# A nanobody against D,D-heptose 1,7-bisphosphate phosphatase

The starting design is a 113-residue nanobody that sits against a largely hydrophobic patch of D,D-heptose 1,7-bisphosphate phosphatase. The structures here, like every verdict on whether binding rises, falls or holds, come from computation rather than measurement.

Target, possibly one domain of the enzyme: MKTLFLDRDGVINKKIENDYVRNWEQFEFLPNVIEALKILNSLFDRIIIVTNQRGIGRKLMTEKDLEVIHKNMLSVLSKENIKIDKIYYCPHDYKKEICNCRKPKIGMALQAKKDFPDIDFRNSIMVGDSLSDIEFGKKLE

Starting nanobody: DVQLVESGGGLVQPGGSLRLSCAASESNFSIHSYAWYRQGPGEQRELVAVIFNNGTTKYADSVKGRFTISRDNAKNMVYLLMSNLRPEDTAVYYCNRLFGGPWGQGTQVTVSS

The predicted pose of the binder on its target:
Amino acid sequence: MKTLFLDRDGVINKKIENDYVRNWEQFEFLPNVIEALKILNSLFDRIIIVTNQRGIGRKLMTEKDLEVIHKNMLSVLSKENIKIDKIYYCPHDYKKEICNCRKPKIGMALQAKKDFPDIDFRNSIMVGDSLSDIEFGKKLE
Amino acid sequence: DVQLVESGGGLVQPGGSLRLSCAASESNFSIHSYAWYRQGPGEQRELVAVIFNNGTTKYADSVKGRFTISRDNAKNMVYLLMSNLRPEDTAVYYCNRLFGGPWGQGTQVTVSS
């Protein structure tokens, strides 16, 4: 099974400089994302989003806020016949806590493997916009 | 912001070859995935080939076996080698990030006898 791991911020939606997407009104799809995702649905058996969401650990937003953002994002994508199989997020503030889920650590990929046992990391690709995403991808190889 | 400049298009006879180039002006070129797209007359833009950040490539069925995408991370370049060209390959060809980049002007490829 070919799995695409995909970052959210800076890949699907526009990043907010020195801040976080805290609500749906702040979420803006990047140009060409819908068209890219349609094509990627045909090239991969599974698309899984893995996103660091430190704003939650910093208490600048809640997990419920993130749930609303993702519900609305998925509603838009579903209307375009785009399937996202699962979204994983790391809510932790790395300055206050130790966790295994913040990229480039691979805890979110390991959870995905538990939820989808036929994931083969050797047939997986990670697409992101930062060095932590690249390191995440390399650790899966 | 990223800026992408396509070049290398032209007029070629059926069966001919062209090599397209894409110069990307961005600081973290090697971490991004890139694609070539094309738009024929009266058609929607379609993805032709993808090269991921890890070097893996994928192609549209219509060009598989004839086109080769490659990248040079030292020069911030993406290439598309087109072989055995057909009239239906006539289009404006665009290079872009797989996600979120702006569109350039493209480069025209015309395949005509």

Numbering runs sequentially along each chain, not by an antibody scheme. The nanobody's CDR3 places F99 among nonpolar target side chains and forms hydrogen bonds with the target loop at P31 and N32. CDR2 covers the target's strand residues I125 and V127, CDR1 reaches the helix bearing I134, and framework L47 rests on target I39. Each candidate is built from the best design so far, the incumbent, and compared with it.

## CDR2 and the tip of CDR3

What is the expected binding outcome of N53->Y, T56->P and G100->N together? The binder's N53 rests on target I134 and T56 on I125, while G100 forms a backbone-to-backbone hydrogen bond with P31.

Probably diminished binding. Y53 and P56 keep the same partners, but N100 gives up the P31 bond, instead bonding to the target's G10 backbone and leaning on L30. That exchange, tyrosine's bulk or proline's rigidity could each be responsible.

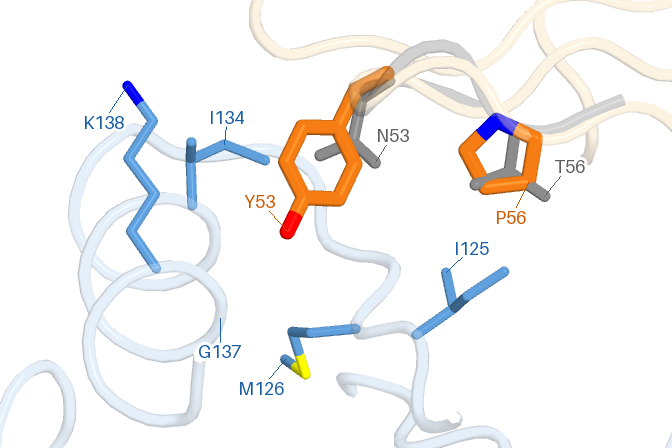
N53->Y and T56->P near target I125, M126 and I134, with old side chains gray, new ones orange and target residues blue. The close-ups each come from a single predicted structure, whose polar contacts are dashed; the discussion ignores those that don't recur across predictions.

If N96->E, F99->D and G100->N were adopted, would they be worth keeping? The binder's N96 grazes target N32, G100 bonds to P31, and F99 nestles among L6, V11, V33, A36, L37, L40 and V127.

No, predicted binding declines sharply, and the model finds no reliable placement for the nanobody. Putting a carboxylate in the nonpolar pocket around F99 is the likeliest cause, since charges are costly to strip of water, though this candidate does not isolate it.

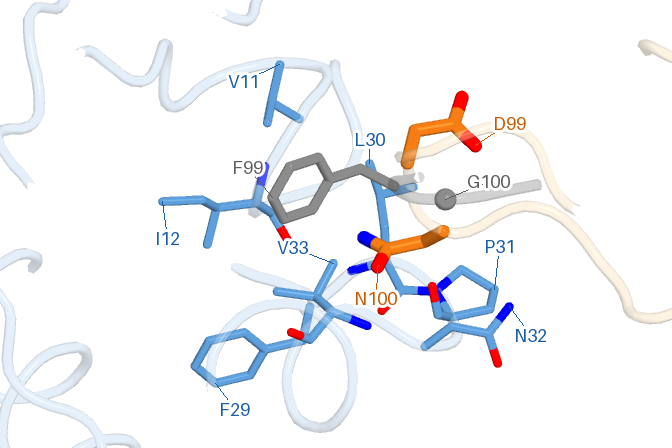
F99->D and G100->N laid onto the incumbent's pose, near target V11, L30, P31, N32 and V33.

Is G100->W alone likely to strengthen binding? It puts a large ring on the residue whose backbone bonds to target P31.

No, it probably weakens it. The backbone of W100 bonds to target N32 instead, and the ring finds nothing to lie against. In this pose, a side chain here may disturb the loop's fit against P31.

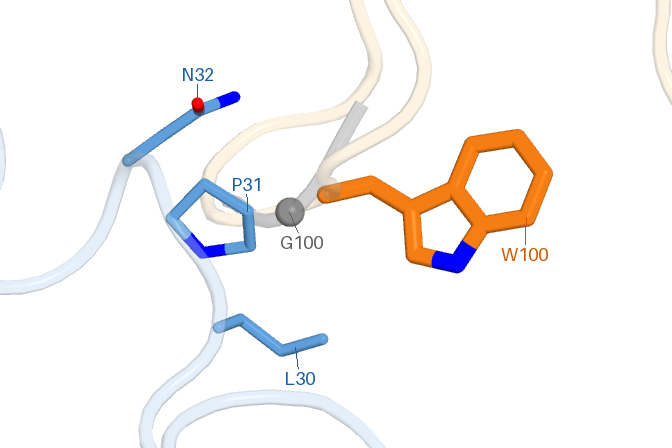
G100->W beside target L30, P31 and N32.

Judge the F99->S variant, which changes only the residue in the target's pocket between L6, V33, L40 and V127: does predicted binding drop?

Yes, it drops steeply. Of the pocket residues, S99 reaches only V11. The binder's Y37 gains contact with target I39 and G101 a backbone bond with P31, but these do not compensate. A small polar side chain leaves the pocket mostly empty, which points to F99 as an anchor. The starting design remains the incumbent.

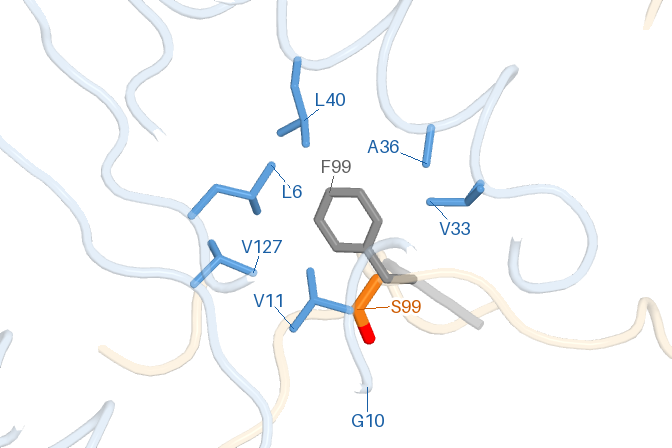
F99->S among target L6, V11, V33, A36, L40 and V127.

## CDR2 along the target strand

Can N53->S be regarded as beneficial for engaging the target? The asparagine lies against target I134.

Yes, it is predicted to be beneficial, and this candidate becomes the incumbent. S53 only brushes target M126 and I134, so added contact does not explain the gain. A smaller side chain may let CDR2 settle without pressing a polar amide against a hydrophobic surface.

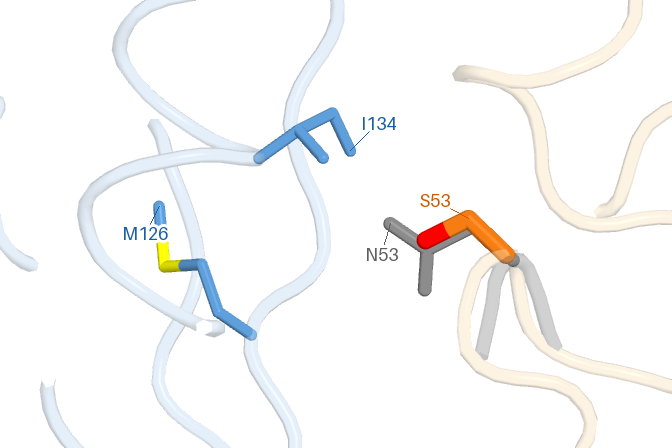
N53->S near target M126 and I134.

Does the N54->D variant bind more tightly than the incumbent in the model? The binder's N54 lightly touches target I125 and E141.

No, predicted binding is weaker. D54 still skims I125 but no longer meets E141. The shape is almost unchanged, so repulsion between the new negative charge and that glutamate is a plausible reason.

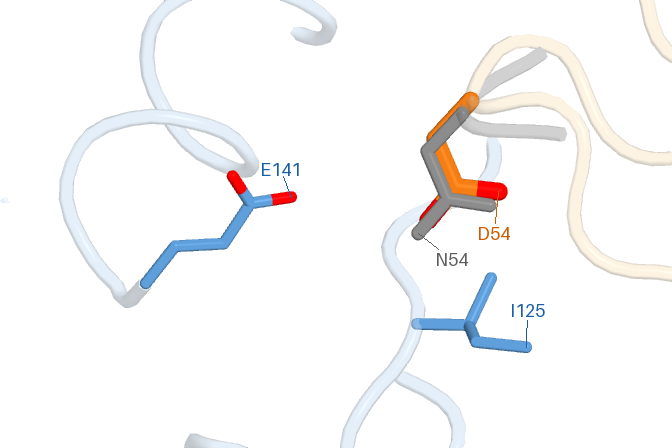
N54->D near target I125 and E141.

What is the expected binding outcome of F52->Y? The phenylalanine sits against target L40, F44, I125 and V127.

Probably greatly diminished binding, with no dependable pose emerging. Tyrosine adds only a hydroxyl, but these nonpolar neighbours offer it no side-chain hydrogen bond and perhaps too little room.

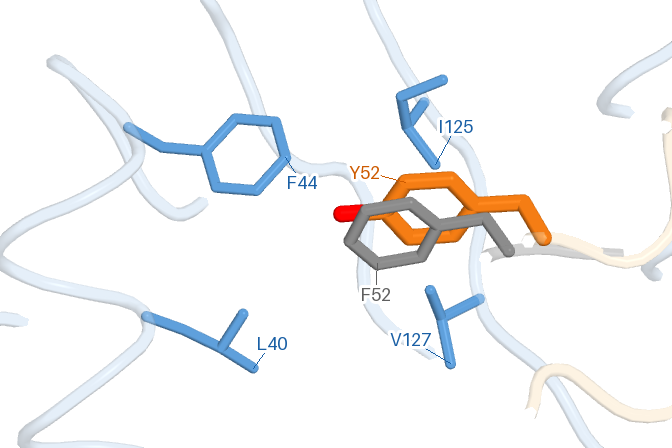
F52->Y among target L40, F44, I125 and V127.

If F52->Y were adopted along with T56->K and K58->Y, would the set be worth keeping? Besides F52 in its hydrophobic cluster, this alters T56, on target I125, and K58, which lies on L43 and F44 close to the like charge of target K2.

No, modelled binding declines, though less than with F52->Y alone. Y52 retains I125 and V127 but loses L40 and F44; K56 stays on I125, and Y58 on L43. Removing the charge clash may soften the loss, but the two added mutations cannot be told apart. The incumbent still carries only N53->S.

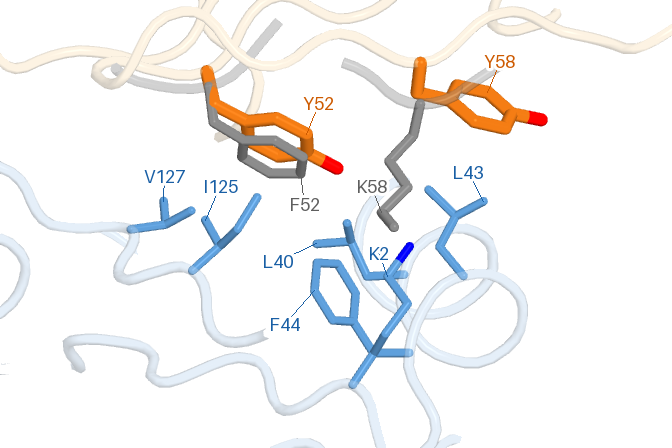
F52->Y and K58->Y near target K2, L40, L43, F44, I125 and V127.

## Across the three loops

Are I31->Y, F52->L and G101->T together likely to strengthen binding? The binder's I31 contacts target D129, S130 and I134, F52 contacts L40, F44, I125 and V127, and G101 grazes N32.

Yes, likely, and all three are carried forward. The nanobody shifts its pose. Y31 lies along target I134 and K138, L52 keeps F44 and I125, and T101 brushes L30. The binder's N28 and H32 now also reach I134, and Y37 meets target N32. T56 leaves I125, while K58 moves away from F44 and the repulsive K2.

Broader CDR1 coverage of the helix and relief of the charge clash could both contribute, but no single mutation can take the credit.

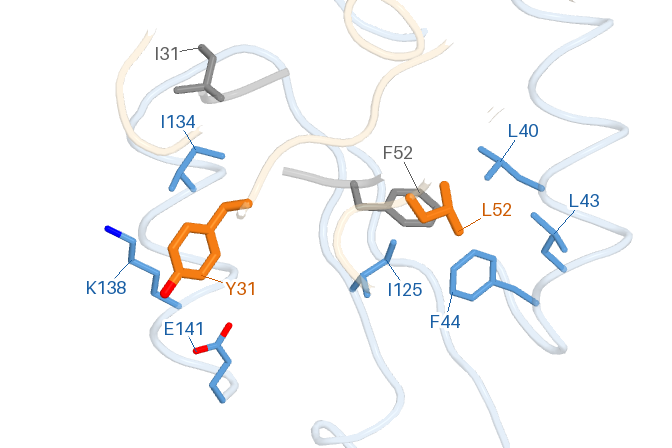
F52->L and I31->Y, with target residues including F44, I125, I134 and K138.

Judge the L98->F variant, which enlarges the CDR3 residue resting on target L40: does predicted binding drop?

Yes, it drops. F98 touches more of the target helix, adding A36 and I39 to L40. However, the binder loses the backbone bond from R45 to target N32, along with the contacts of L47 with A36 and V50 with I39. The ring seems to gain its own contacts by propping the neighbouring surface away.

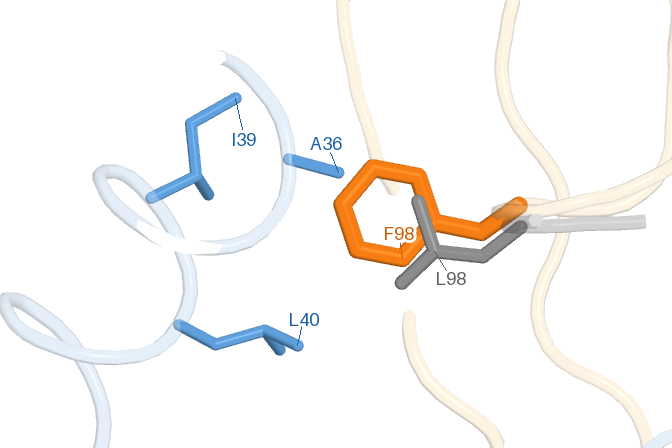
L98->F against target A36, I39 and L40.

Can Y31->N, L52->K and S53->V be regarded as beneficial? In the incumbent, Y31 covers target I134 and K138, L52 meets F44 and I125, and S53 just reaches I125.

No, they are predicted to be highly detrimental, leaving no credible docked arrangement. The candidate removes a ring from the helix, brings a charge to a hydrophobic patch and adds a branched side chain at 53. Any of these might be the cause.

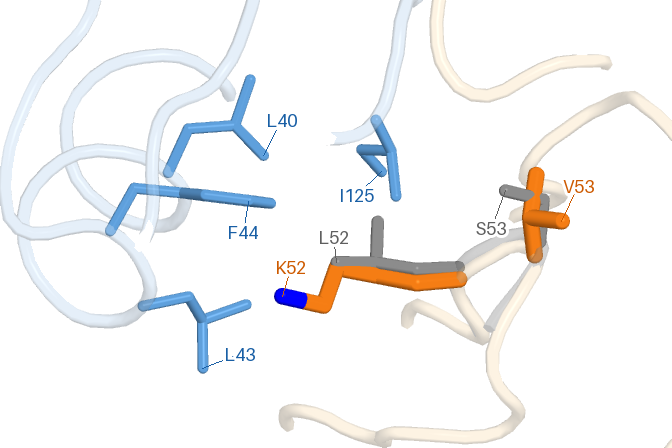
L52->K and S53->V laid onto the incumbent's pose, near target L40, L43, F44 and I125.

Does the S53->F variant bind more tightly than the incumbent in the model? Here the serine, with its glancing contact to target I125, is the only residue replaced.

No, predicted binding is much weaker. F53 does settle on I125, and the binder's W103 gains target N32, but H32 leaves I134, R45 loses its bond to N32 and L47 leaves A36. Losses so widely spread suggest that bulk at 53 unseats the nanobody. This fits the earlier gain with serine and the losses in candidates carrying tyrosine or valine there.

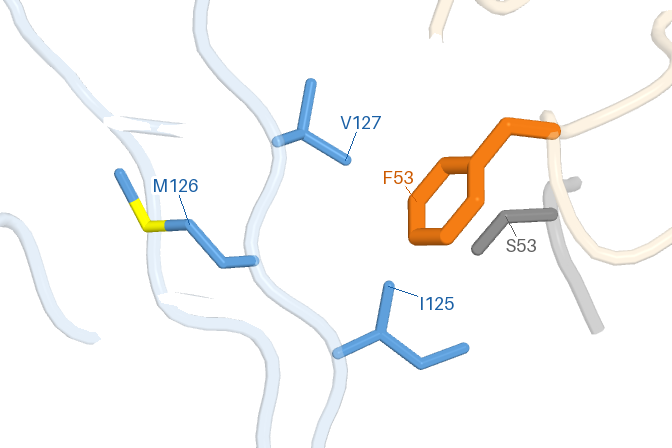
S53->F near target I125, M126 and V127.

## CDR3 and CDR1 in the shifted pose

What is the expected binding outcome of G100->R? In the current pose, the glycine has no consistent contact with the target.

Probably improved binding, so this candidate becomes the incumbent. R100 has no consistent partner either, but the binder's T101 and W103 now rest on target P31. The effect appears indirect, perhaps through the shape of CDR3. Tryptophan and asparagine were tried here when G100 still bonded to P31, so what suits this position may depend on the pose.

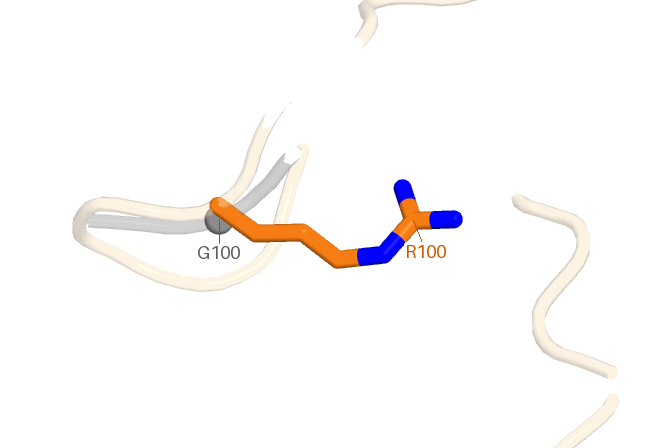
G100->R, with no target residue close enough to be drawn.

If H32->Y were adopted, would it be worth keeping? The binder's histidine leans on target I134.

Not especially; predicted binding barely changes, and the incumbent keeps H32. Y32 meets the same I134, suggesting that either flat ring serves.

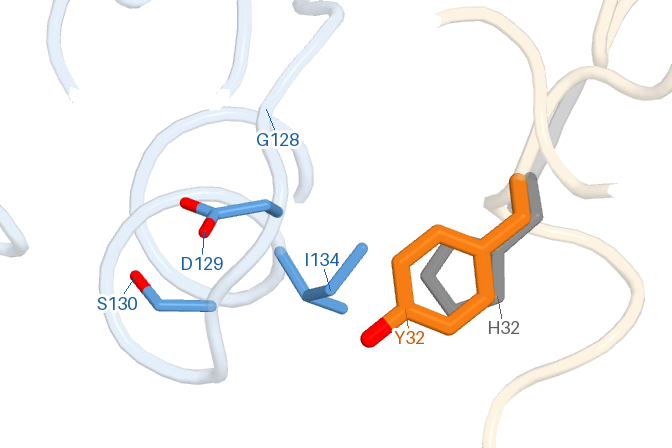
H32->Y near target G128, D129, S130 and I134.

Is L98->H, at the binder residue lying against target L40, likely to strengthen binding?

No, it probably weakens it severely, and the model cannot place the nanobody with confidence. Histidine brings polar atoms to a greasy contact. Since phenylalanine also fared worse, the position seems to suit leucine's shape as well as its hydrophobicity.

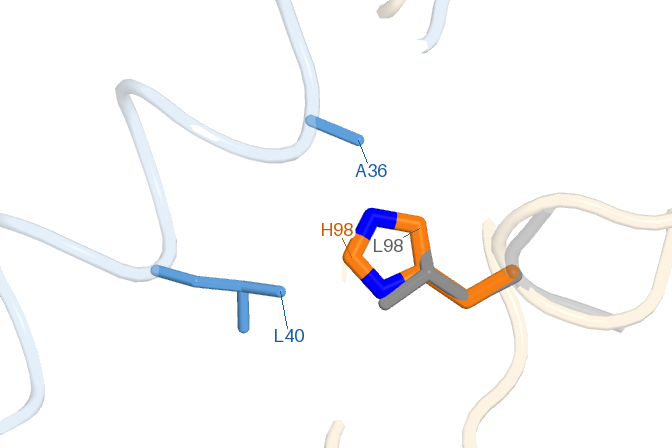
L98->H laid onto the incumbent's pose, beside target A36 and L40.

## The interface as a whole

The best design carries I31->Y, F52->L, N53->S, G100->R and G101->T. It is predicted to bind far better than the start, with a confidently modelled interface.

Final nanobody: DVQLVESGGGLVQPGGSLRLSCAASESNFSYHSYAWYRQGPGEQRELVAVILSNGTTKYADSVKGRFTISRDNAKNMVYLLMSNLRPEDTAVYYCNRLFRTPWGQGTQVTVSS

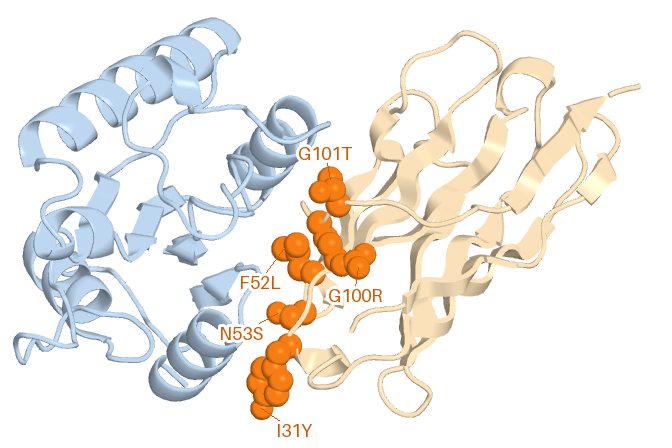
The final complex, with the target pale blue, the binder pale orange and side chains that differ from the start as orange spheres.

The predictions favor a large hydrophobic anchor, binder F99, in the pocket formed by target L6, V11, V33, A36, L37, L40 and V127. Beside it they favor leucine at 98 on target L40, leaving room for binder L47, V50 and K58 along the helix bearing I39 and L43.

In CDR2, the favored pattern is a nonpolar residue at 52 against target F44 and I125, a small one at 53 and a neutral one at 54. In CDR1, the best design covers target I134 with rings at 31 and 32 and hydrogen-bonds to K138 through N28. Its R100 appears to help indirectly, with binder T101 and W103 resting on target P31.

The predictions argue against small or polar residues at 99, rings at 98, a hydroxyl-bearing ring at 52, bulk at 53 and negative charge at 54. They also disfavor larger side chains that win local contacts at the expense of the rest of the interface.